# An antibody interface with a TrpR-like protein

An aspartate on one helix of the target draws side chains from both antibody chains, with acidic loops on either side. The target is the TrpR-like protein YerC/YecD from Ruminococcus, and the binder is an antibody Fv. All structures and binding effects here are inferred by computation, not observed.

Target sequence: MKKERQNADQEALFEAILTLRSPEECYAFFKDLCTYQELNAMAQRLQVAKMLHSGHVFHEIVEETGASTATISRVNRAIKDGCDGYQIIFDRTESPEPPKE

Starting design: VH: EVQLQESGPSLVKPSQTLSLTCSVTGDSISRYAWSWIRKFPGNKLEYMGYINQGGIPYYHPSLKSRISITRDTSKNQHYLQLSSVTTEDTATYYCANRQGFYWGEGTLVTVSA VL: DIVLTQSPATLSVTPGDSVSLSCRASQSVIISLHWYQQKSHESPRLLIKYINERASGIPSRFSGSGSGTDFTLSINSVETEDFGMYFCQQRHKHVYTFGGGTKLEIK

Backbone model:
């Protein structure tokens, strides 16, 4: 029951996030949901992932983001061995699809 | 608009290295990750590998000892090298971006004595 | 490596029929399952990305579904230009693999 309820609670969170329609709504919701430290940590992990995706080495990422090497290593493992969660975001935000043929 | 064109020899002898070029027009190759895919006789596709936006290659494990994917951003080209070819490497070779939106026309390479 | 098994190998239909093509993975695939079409003498064409998202310019008669190990490409009311090969593709740890393909042909 606890594992199934925790999964259902996660699904409810994801459905709530999927209703957000603008960066302004995202800011309002995540500011209410998260502490300052939690939100900044998530934003830092995304910046780390973007830099790893672009081929930056660890010391450059430390200099630009201030992330620890432990954080960078964990993000790197998620990119290499995870669920492709970063990759779907990169695919949708980087290069646009060609227009309809 | 982004366009891709494969070029290279159509006939390669066994044990030689197959070398192909993908020429890209319409955008900088540094904005994309680039793949090589081949189609064997019998309509089977194999994803050979890709090079990411940062120039890091990733290869199918079955090819790792023989394959090299590289790029030259100043020429807006990316390349495939496949060493020690056999007749089993006869296929149509395609270049594409990793996401699969842009494809070359493909080039048939025959490996024959 | 994850093996993708497509069935049937050949599917013969009349234009106007609705069809489903199966792709089964040897291990669970979370989101990186894609579908390609390849007609004779053409390059592959991306149809569906990430299980169910149509690529730009793909007609709404194409749809994808599934989860875990079982995935389906559906074509509602097949048109004459739809005949050809269909491949599923997955990504795992930066390695992409294709299924063996399903040939969609006119009855």
């Amino acid at each position: 029951m606890k594992k199934e309820r925790q999964n259902a609670d996660q699904e409810a969170l994801f459905e709530a996030i999927l209703t957000l329609r603008s960066p302004e709504e995202c800011y309002a919701f995540f500011k209410d949901l998260c502490t300052y430290q939690e939100l900044n940590a998530m934003a830092q992990r995304l910046q780390v992932a973007k830099m790893l995706h672009s081929g930056h080495v660890f010391h450059e990422i430390v200099e630009e983001t201030g992330a620890s090497t432990a954080t960078i290593s964990r993000v790197n493992r998620a990119i290499k061995d995870g669920c492709d969660g970063y990759q779907i975001i990169f695919d949708r935000t980087e290069s646009p699809e060609p227009p309809k043929e | 608009e982004v366009q891709l064109q494969e070029s290279g020899p159509s006939l390669v002898k066994p044990s030689q290295t197959l070398s192909l070029t993908c020429s890209v027009t319409g955008d900088s190759i540094s904005r994309y990750a680039w793949s090589w895919i081949r189609k064997f006789p019998g309509n089977k596709l194999e994803y050979m590998g890709y090079i990411n936006q940062g120039g890091i290659p990733y290869y199918h494990p079955s090819l790792k000892s023989r394959i090299s994917i590289t790029r030259d951003t100043s020429k807006n080209q990316h390349y495939l090298q496949l060493s020690s070819v056999t007749t089993e490497d006869t296929a149509t070779y395609y270049c594409a971006n990793r996401q699969g939106f842009y494809w070359g026309e493909g080039t048939l390479v025959t490996v024959s004595a | 490596d994850i093996v993708l098994t497509q069935s049937p190998a050949t599917l013969s239909v009349t234009p106007g029929d609705s069809v489903s093509l199966s792709c089964r993975a040897s291990q669970s695939v979370i989101i990186s399952l894609h579908w390609y079409q390849q007609k004779s003498h053409e390059s592959p064409r991306l149809l569906i990305k990430y299980i169910n998202e149509r690529a730009s310019g793909i007609p709404s008669r194409f749809s994808g579904s599934g989860s875990g190990t079982d995935f389906t490409l559906s074509i509602n009311s097949v048109e004459t230009e739809d005949f050809g090969m269909y491949f599923c593709q997955q990504r795992h740890k930066h390695v992409y693999t294709f299924g063996g393909g399903t040939k969609l042909e006119i009855k």

Binder residues carry H: for the heavy chain or L: for the light chain, and target residues have no prefix. Numbering is sequential along each chain, not an antibody scheme. Each trial modifies the current lead, the best design so far, and is compared with it.

## Around Asp91 and Glu97

Trial 1. What does phenylalanine do in place of H:Gln99, a CDR-H3 residue that rests against Asp91?

Result: The modelled interaction gets weaker, and the complex has no reliable arrangement. A nonpolar ring is probably a poorer neighbor for a carboxylate than an amide is. The starting design remains the current lead.

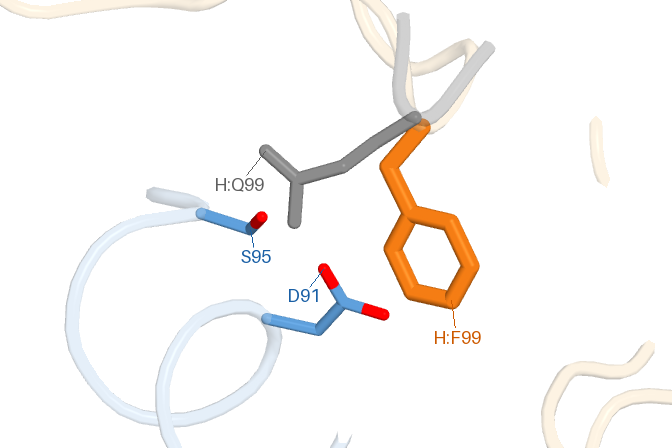
Phenylalanine in place of H:Gln99 near Asp91 and Ser95, with the old side chain gray, the new one orange and target residues blue. Throughout, dashed lines are the polar contacts of just the one model drawn; a bond that most other predictions lack is treated as absent in the text.

Trial 2. What follows from glycine in place of L:Lys49, a framework residue that forms a salt bridge with Glu97?

Result: Predicted binding is essentially unchanged, so lysine stays. Glycine makes no lasting contact, and L:Arg91 loses its hydrogen bond to Gln87, but L:Ser56 gains contacts with Pro98 and Pro99. The salt bridge appears dispensable.

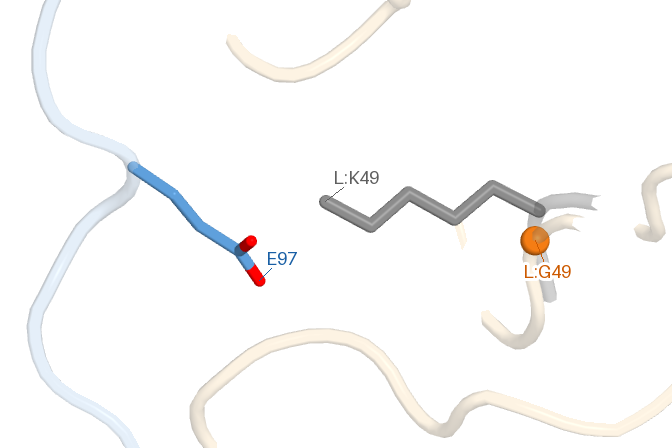
Glycine in place of L:Lys49, shown with Glu97.

Trial 3. How does the design fare with threonine in place of L:Ser32 and valine in place of L:Tyr50? The CDR-L1 serine hydrogen-bonds to Asp84, while the CDR-L2 tyrosine lies against Ile88 and Asp91 and hydrogen-bonds to the latter.

Result: The pair is strongly disfavored by the calculation and is dropped. The binder cannot be placed with confidence. Losing tyrosine's ring and hydroxyl is a plausible cause, though threonine may contribute.

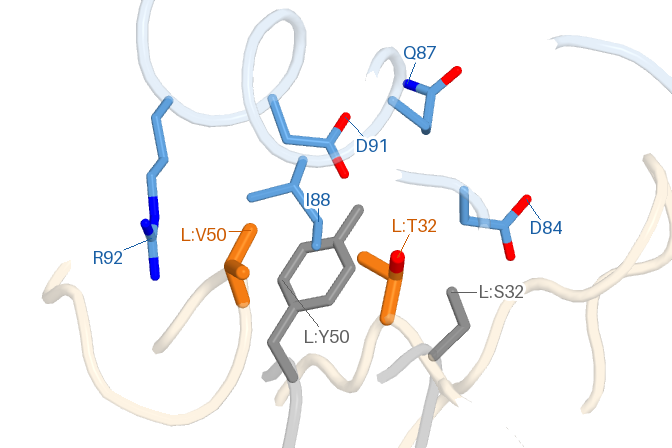
Valine in place of L:Tyr50 and threonine in place of L:Ser32, with Asp84, Ile88 and Asp91.

## The heavy chain at His53 and the target's tail

Trial 4. What happens with isoleucine in place of H:Gln53? This CDR-H2 glutamine touches the target's His53 and hydrogen-bonds to it and to Glu94.

Result: The replacement is predicted to strengthen binding and joins the current lead. Isoleucine packs against His53 and Glu94, H:Asn52 gains a hydrogen bond to the His53 backbone, and L:Arg91 pairs with Asp91. Some light-chain contacts lapse, including the salt bridge from L:Glu53 to Arg92. Nonpolar packing may be worth more here than hydrogen bonds that compete with water.

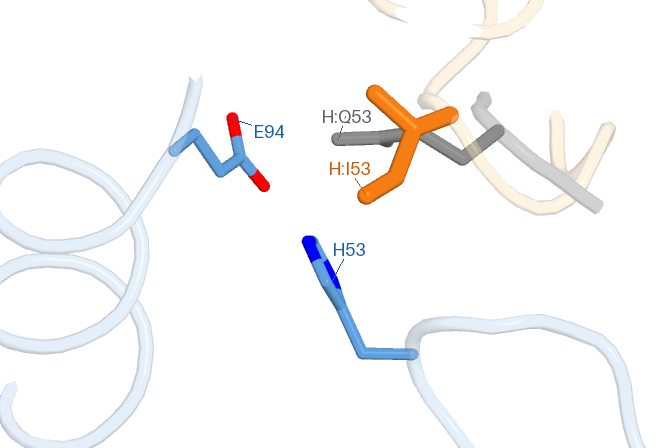
Isoleucine in place of H:Gln53, beside His53 and Glu94.

Trial 5. What is the effect of tryptophan in place of H:Phe101, whose ring in CDR-H3 lies on Glu97 and Pro98?

Result: The two designs perform about equally in silico, and phenylalanine is retained. Tryptophan keeps those contacts and extends to Ser95 and Pro96. The smaller ring seems to cover what matters already.

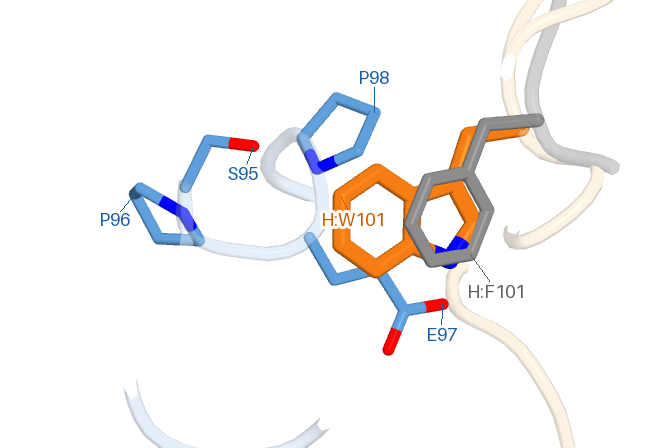
Tryptophan in place of H:Phe101, along Ser95, Pro96, Glu97 and Pro98.

Trial 6. How does CDR-H2 respond to histidine in place of H:Asn52 and asparagine in place of H:Ile53? Both original residues touch His53, with H:Asn52 bonding to its backbone and H:Ile53 also reaching Glu94.

Result: The modelled interaction gets much weaker, and the pair is set aside. No dependable binding geometry emerges. The backbone bond and the nonpolar packing may both be disturbed, but their effects cannot be separated.

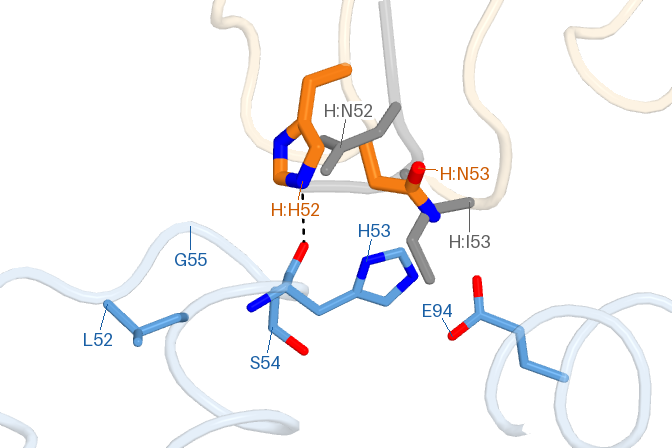
Histidine in place of H:Asn52 and asparagine in place of H:Ile53, near His53, Ser54 and Glu94.

## The CDR3 loops and their surroundings

Trial 7. What comes of tyrosine in place of H:Phe101 together with glutamine in place of L:Lys93? The phenylalanine covers Glu97 and Pro98, and the CDR-L3 lysine leans on Asp81.

Result: This design outperforms the current lead in silico and takes over. Tyrosine preserves the ring contacts. Glutamine still touches Asp81 and hydrogen-bonds to the backbones of Asp81 and Gly82, while its own backbone bonds to Asp84. Elsewhere, H:Gln99 bonds to the Ser95 backbone and L:Glu53 regains Arg92, although L:Arg91 loses its Asp84 salt bridge and H:Asn52 its backbone bond. The amide's fit to the loop could explain the gain, but neither replacement is tested alone.

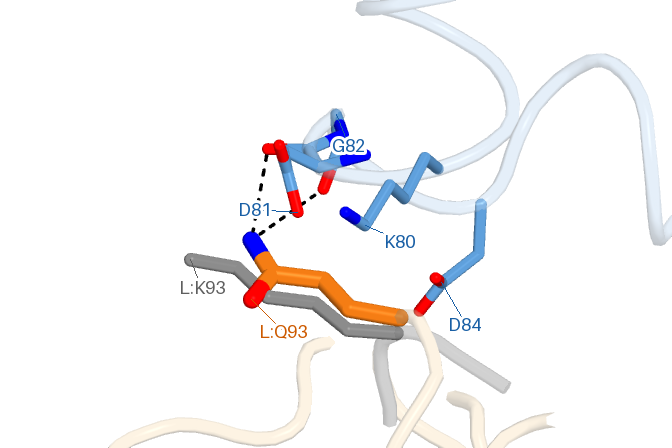
Glutamine in place of L:Lys93, with Asp81, Gly82 and Asp84.

Trial 8. What about histidine in place of H:Tyr58 and glutamine in place of H:Tyr102? The first tyrosine, in CDR-H2, meets Lys80, and the second, in CDR-H3, meets Pro98.

Result: Together they are predicted to weaken binding greatly, so both tyrosines stay. Histidine finds no consistent partner, and glutamine touches Pro96 instead of Pro98. Backbone bonds to Ser95 and Gly82 also disappear, despite new contacts at Asp91. Lost aromatic packing at either position may be responsible.

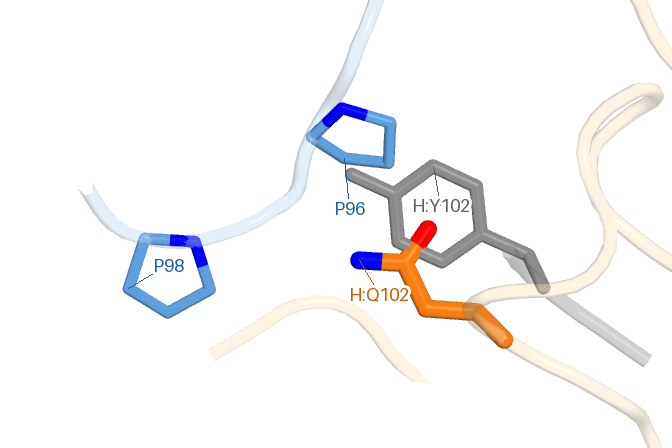
Glutamine in place of H:Tyr102, with Pro96 and Pro98.

Trial 9. What changes with leucine in place of L:His92, a CDR-L3 residue that touches Asp84 and hydrogen-bonds to it?

Result: Leucine underperforms by a wide margin in silico and is not kept. It packs against Cys83 and Asp84, but its side chain cannot form a hydrogen bond. Covering the carboxylate without supplying a polar partner is probably costly.

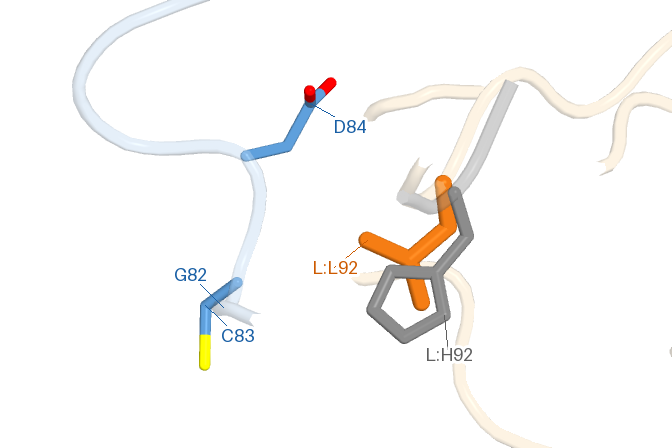
Leucine in place of L:His92, next to Gly82, Cys83 and Asp84.

Trial 10. How does isoleucine fare in place of H:Tyr101, which lies over Glu97 and Pro98?

Result: The calculation heavily disfavors it, and tyrosine remains. Isoleucine reaches only Glu97. In addition, L:Ser56 lets go of Glu97 and H:Gln99 loses its Ser95 bond. Phenylalanine, tryptophan and tyrosine all reach Pro98, suggesting that a flat ring against this proline helps position the tail.

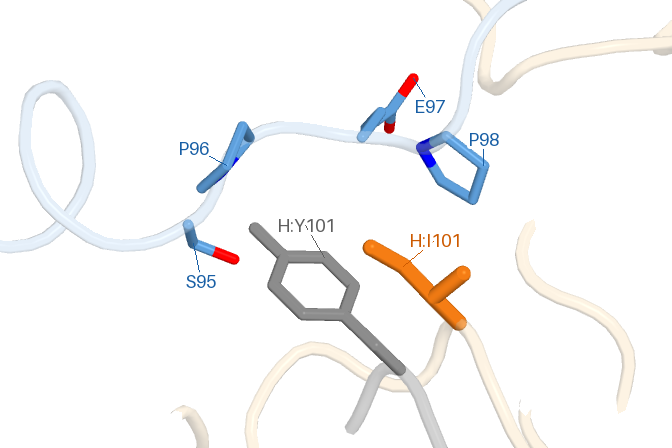
Isoleucine in place of H:Tyr101, with Glu97 and Pro98 among the tail residues.

## CDR-L1 and CDR-L2

Trial 11. What does leucine do in place of L:Glu53, the CDR-L2 salt-bridge partner of Arg92?

Result: Predicted binding weakens, so glutamate is kept. Leucine only grazes Arg92, and new heavy-chain hydrogen bonds to the backbones of His53, Asp91 and Ser95 do not compensate. A negative charge probably suits this arginine, although trial 4 shows that a design can advance without the bridge.

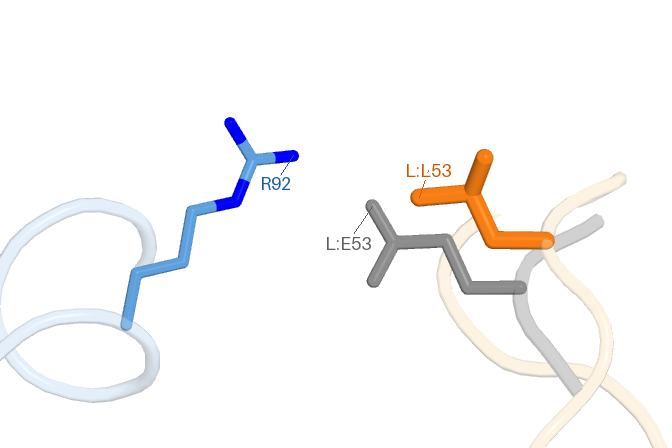
Leucine in place of L:Glu53, facing Arg92.

Trial 12. What is the effect of histidine in place of L:Ser32 and asparagine in place of L:Ser56? The first serine hydrogen-bonds to Asp84, and the second, in CDR-L2, touches and bonds to Glu97 and Lys100.

Result: The modelled interaction gets far weaker, leaving the current lead in place. Histidine packs on Asp84 and Ile88 but bonds to the Cys83 backbone instead of Asp84. Asparagine keeps most of the serine's contacts, shifting its backbone partner from Lys100 to Pro98. L:Arg91 regains Asp84, while L:His92 loses it and L:Gln93 loses Gly82. The bulky histidine may disrupt this network, though asparagine could share the blame.

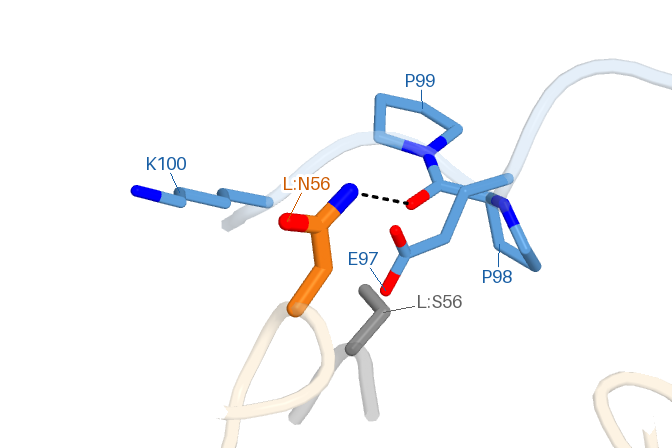
Asparagine in place of L:Ser56, along Glu97, Pro98, Pro99 and Lys100.

## From His53 across to Asp84

Trial 13. What happens with glutamine back in place of H:Ile53, which now packs against His53 and Ser54?

Result: The reversal is disfavored by the calculation, and isoleucine stays. Glutamine hydrogen-bonds to His53 but gives up the packing. As in trial 4, nonpolar contact seems the more valuable here.

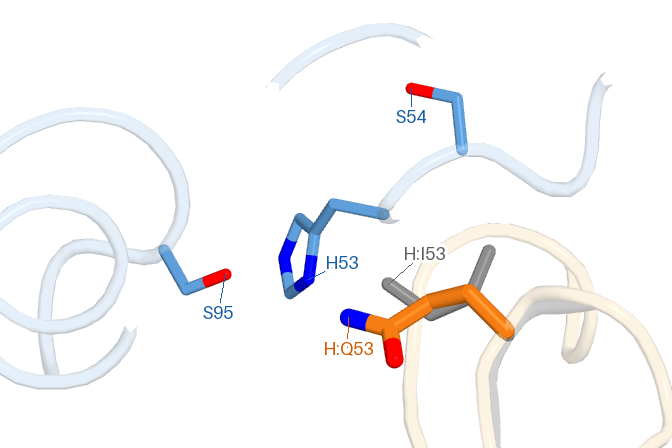
Glutamine in place of H:Ile53, near His53, Ser54 and Ser95.

Trial 14. What follows from tyrosine in place of both H:Gly54 and H:Gln99? The CDR-H2 glycine just brushes Gly55, while the glutamine rests on Asp91 and hydrogen-bonds to it and to the Ser95 backbone.

Result: The design badly underperforms in silico and is discarded. Its position on the target becomes uncertain. Trial 1 also suggests that a ring fits poorly at H:99, but crowding at H:54 may contribute.

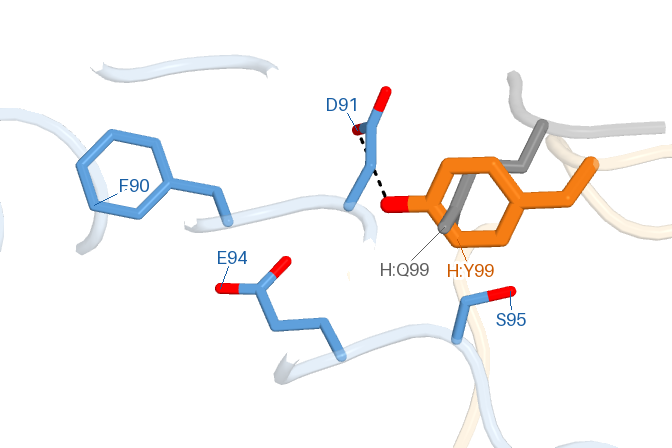
Tyrosine in place of H:Gln99, among Phe90, Asp91, Glu94 and Ser95.

Trial 15. How does CDR-L1 respond to valine in place of L:Ile31 and asparagine in place of L:Ser32? The isoleucine touches Ile88, and the serine hydrogen-bonds to Asp84.

Result: The modelled interaction gets stronger, and this design becomes the current lead. Valine maintains the Ile88 contact. Asparagine packs on Asp84 and hydrogen-bonds to both Asp84 and Gln87, while the L:Arg91 backbone also bonds to Gln87. The amide may link these residues better than serine can, though valine's share is unknown.

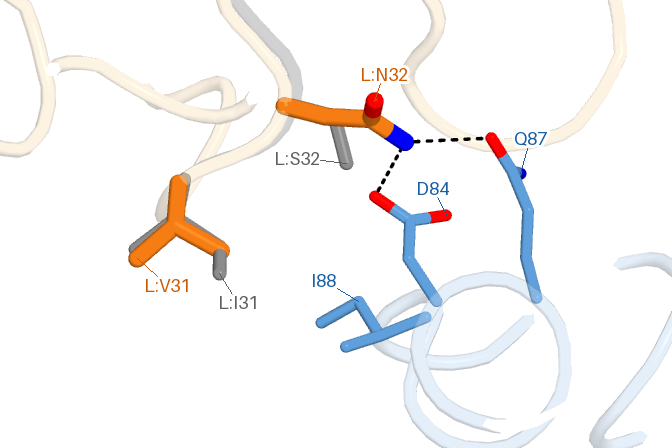
Asparagine in place of L:Ser32 and valine in place of L:Ile31, with Asp84, Gln87 and Ile88.

## What the target wants from a binder

The best design overall comes from trial 15 and carries the replacements H:Ile53, H:Tyr101, L:Val31, L:Asn32 and L:Gln93. The calculation favors it greatly over the start and models its interface with confidence.

Final design: VH: EVQLQESGPSLVKPSQTLSLTCSVTGDSISRYAWSWIRKFPGNKLEYMGYINIGGIPYYHPSLKSRISITRDTSKNQHYLQLSSVTTEDTATYYCANRQGYYWGEGTLVTVSA VL: DIVLTQSPATLSVTPGDSVSLSCRASQSVIVNLHWYQQKSHESPRLLIKYINERASGIPSRFSGSGSGTDFTLSINSVETEDFGMYFCQQRHQHVYTFGGGTKLEIK

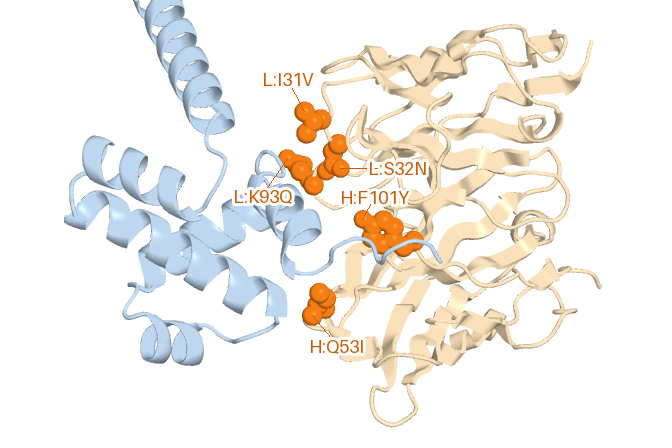
The whole final complex, with the target pale blue, the binder pale orange and side chains that differ from the start as orange spheres.

The predictions favor polar partners for the target's acidic residues. Around Asp81 and Asp84, these are L:His92 and the amides of L:Asn32 and L:Gln93. Asp91 is held by H:Arg98, H:Gln99 and L:Tyr50, while Arg92 prefers the opposite charge of L:Glu53.

They also favor nonpolar packing from H:Ile53 against His53 and an aromatic ring at H:101 against Pro98. H:Tyr102 adds to that proline contact, and L:Val31 covers Ile88. Evidence from single replacements is clearest for H:53, H:99, H:101, L:53 and L:92, whereas support for the new light-chain amides comes from paired changes.

The calculations argue against rings at H:99, leucine at L:92 or L:53, glutamine at H:53 and isoleucine at H:101. Neither the larger ring of tryptophan at H:101 nor the L:Lys49 salt bridge shows a clear predicted benefit.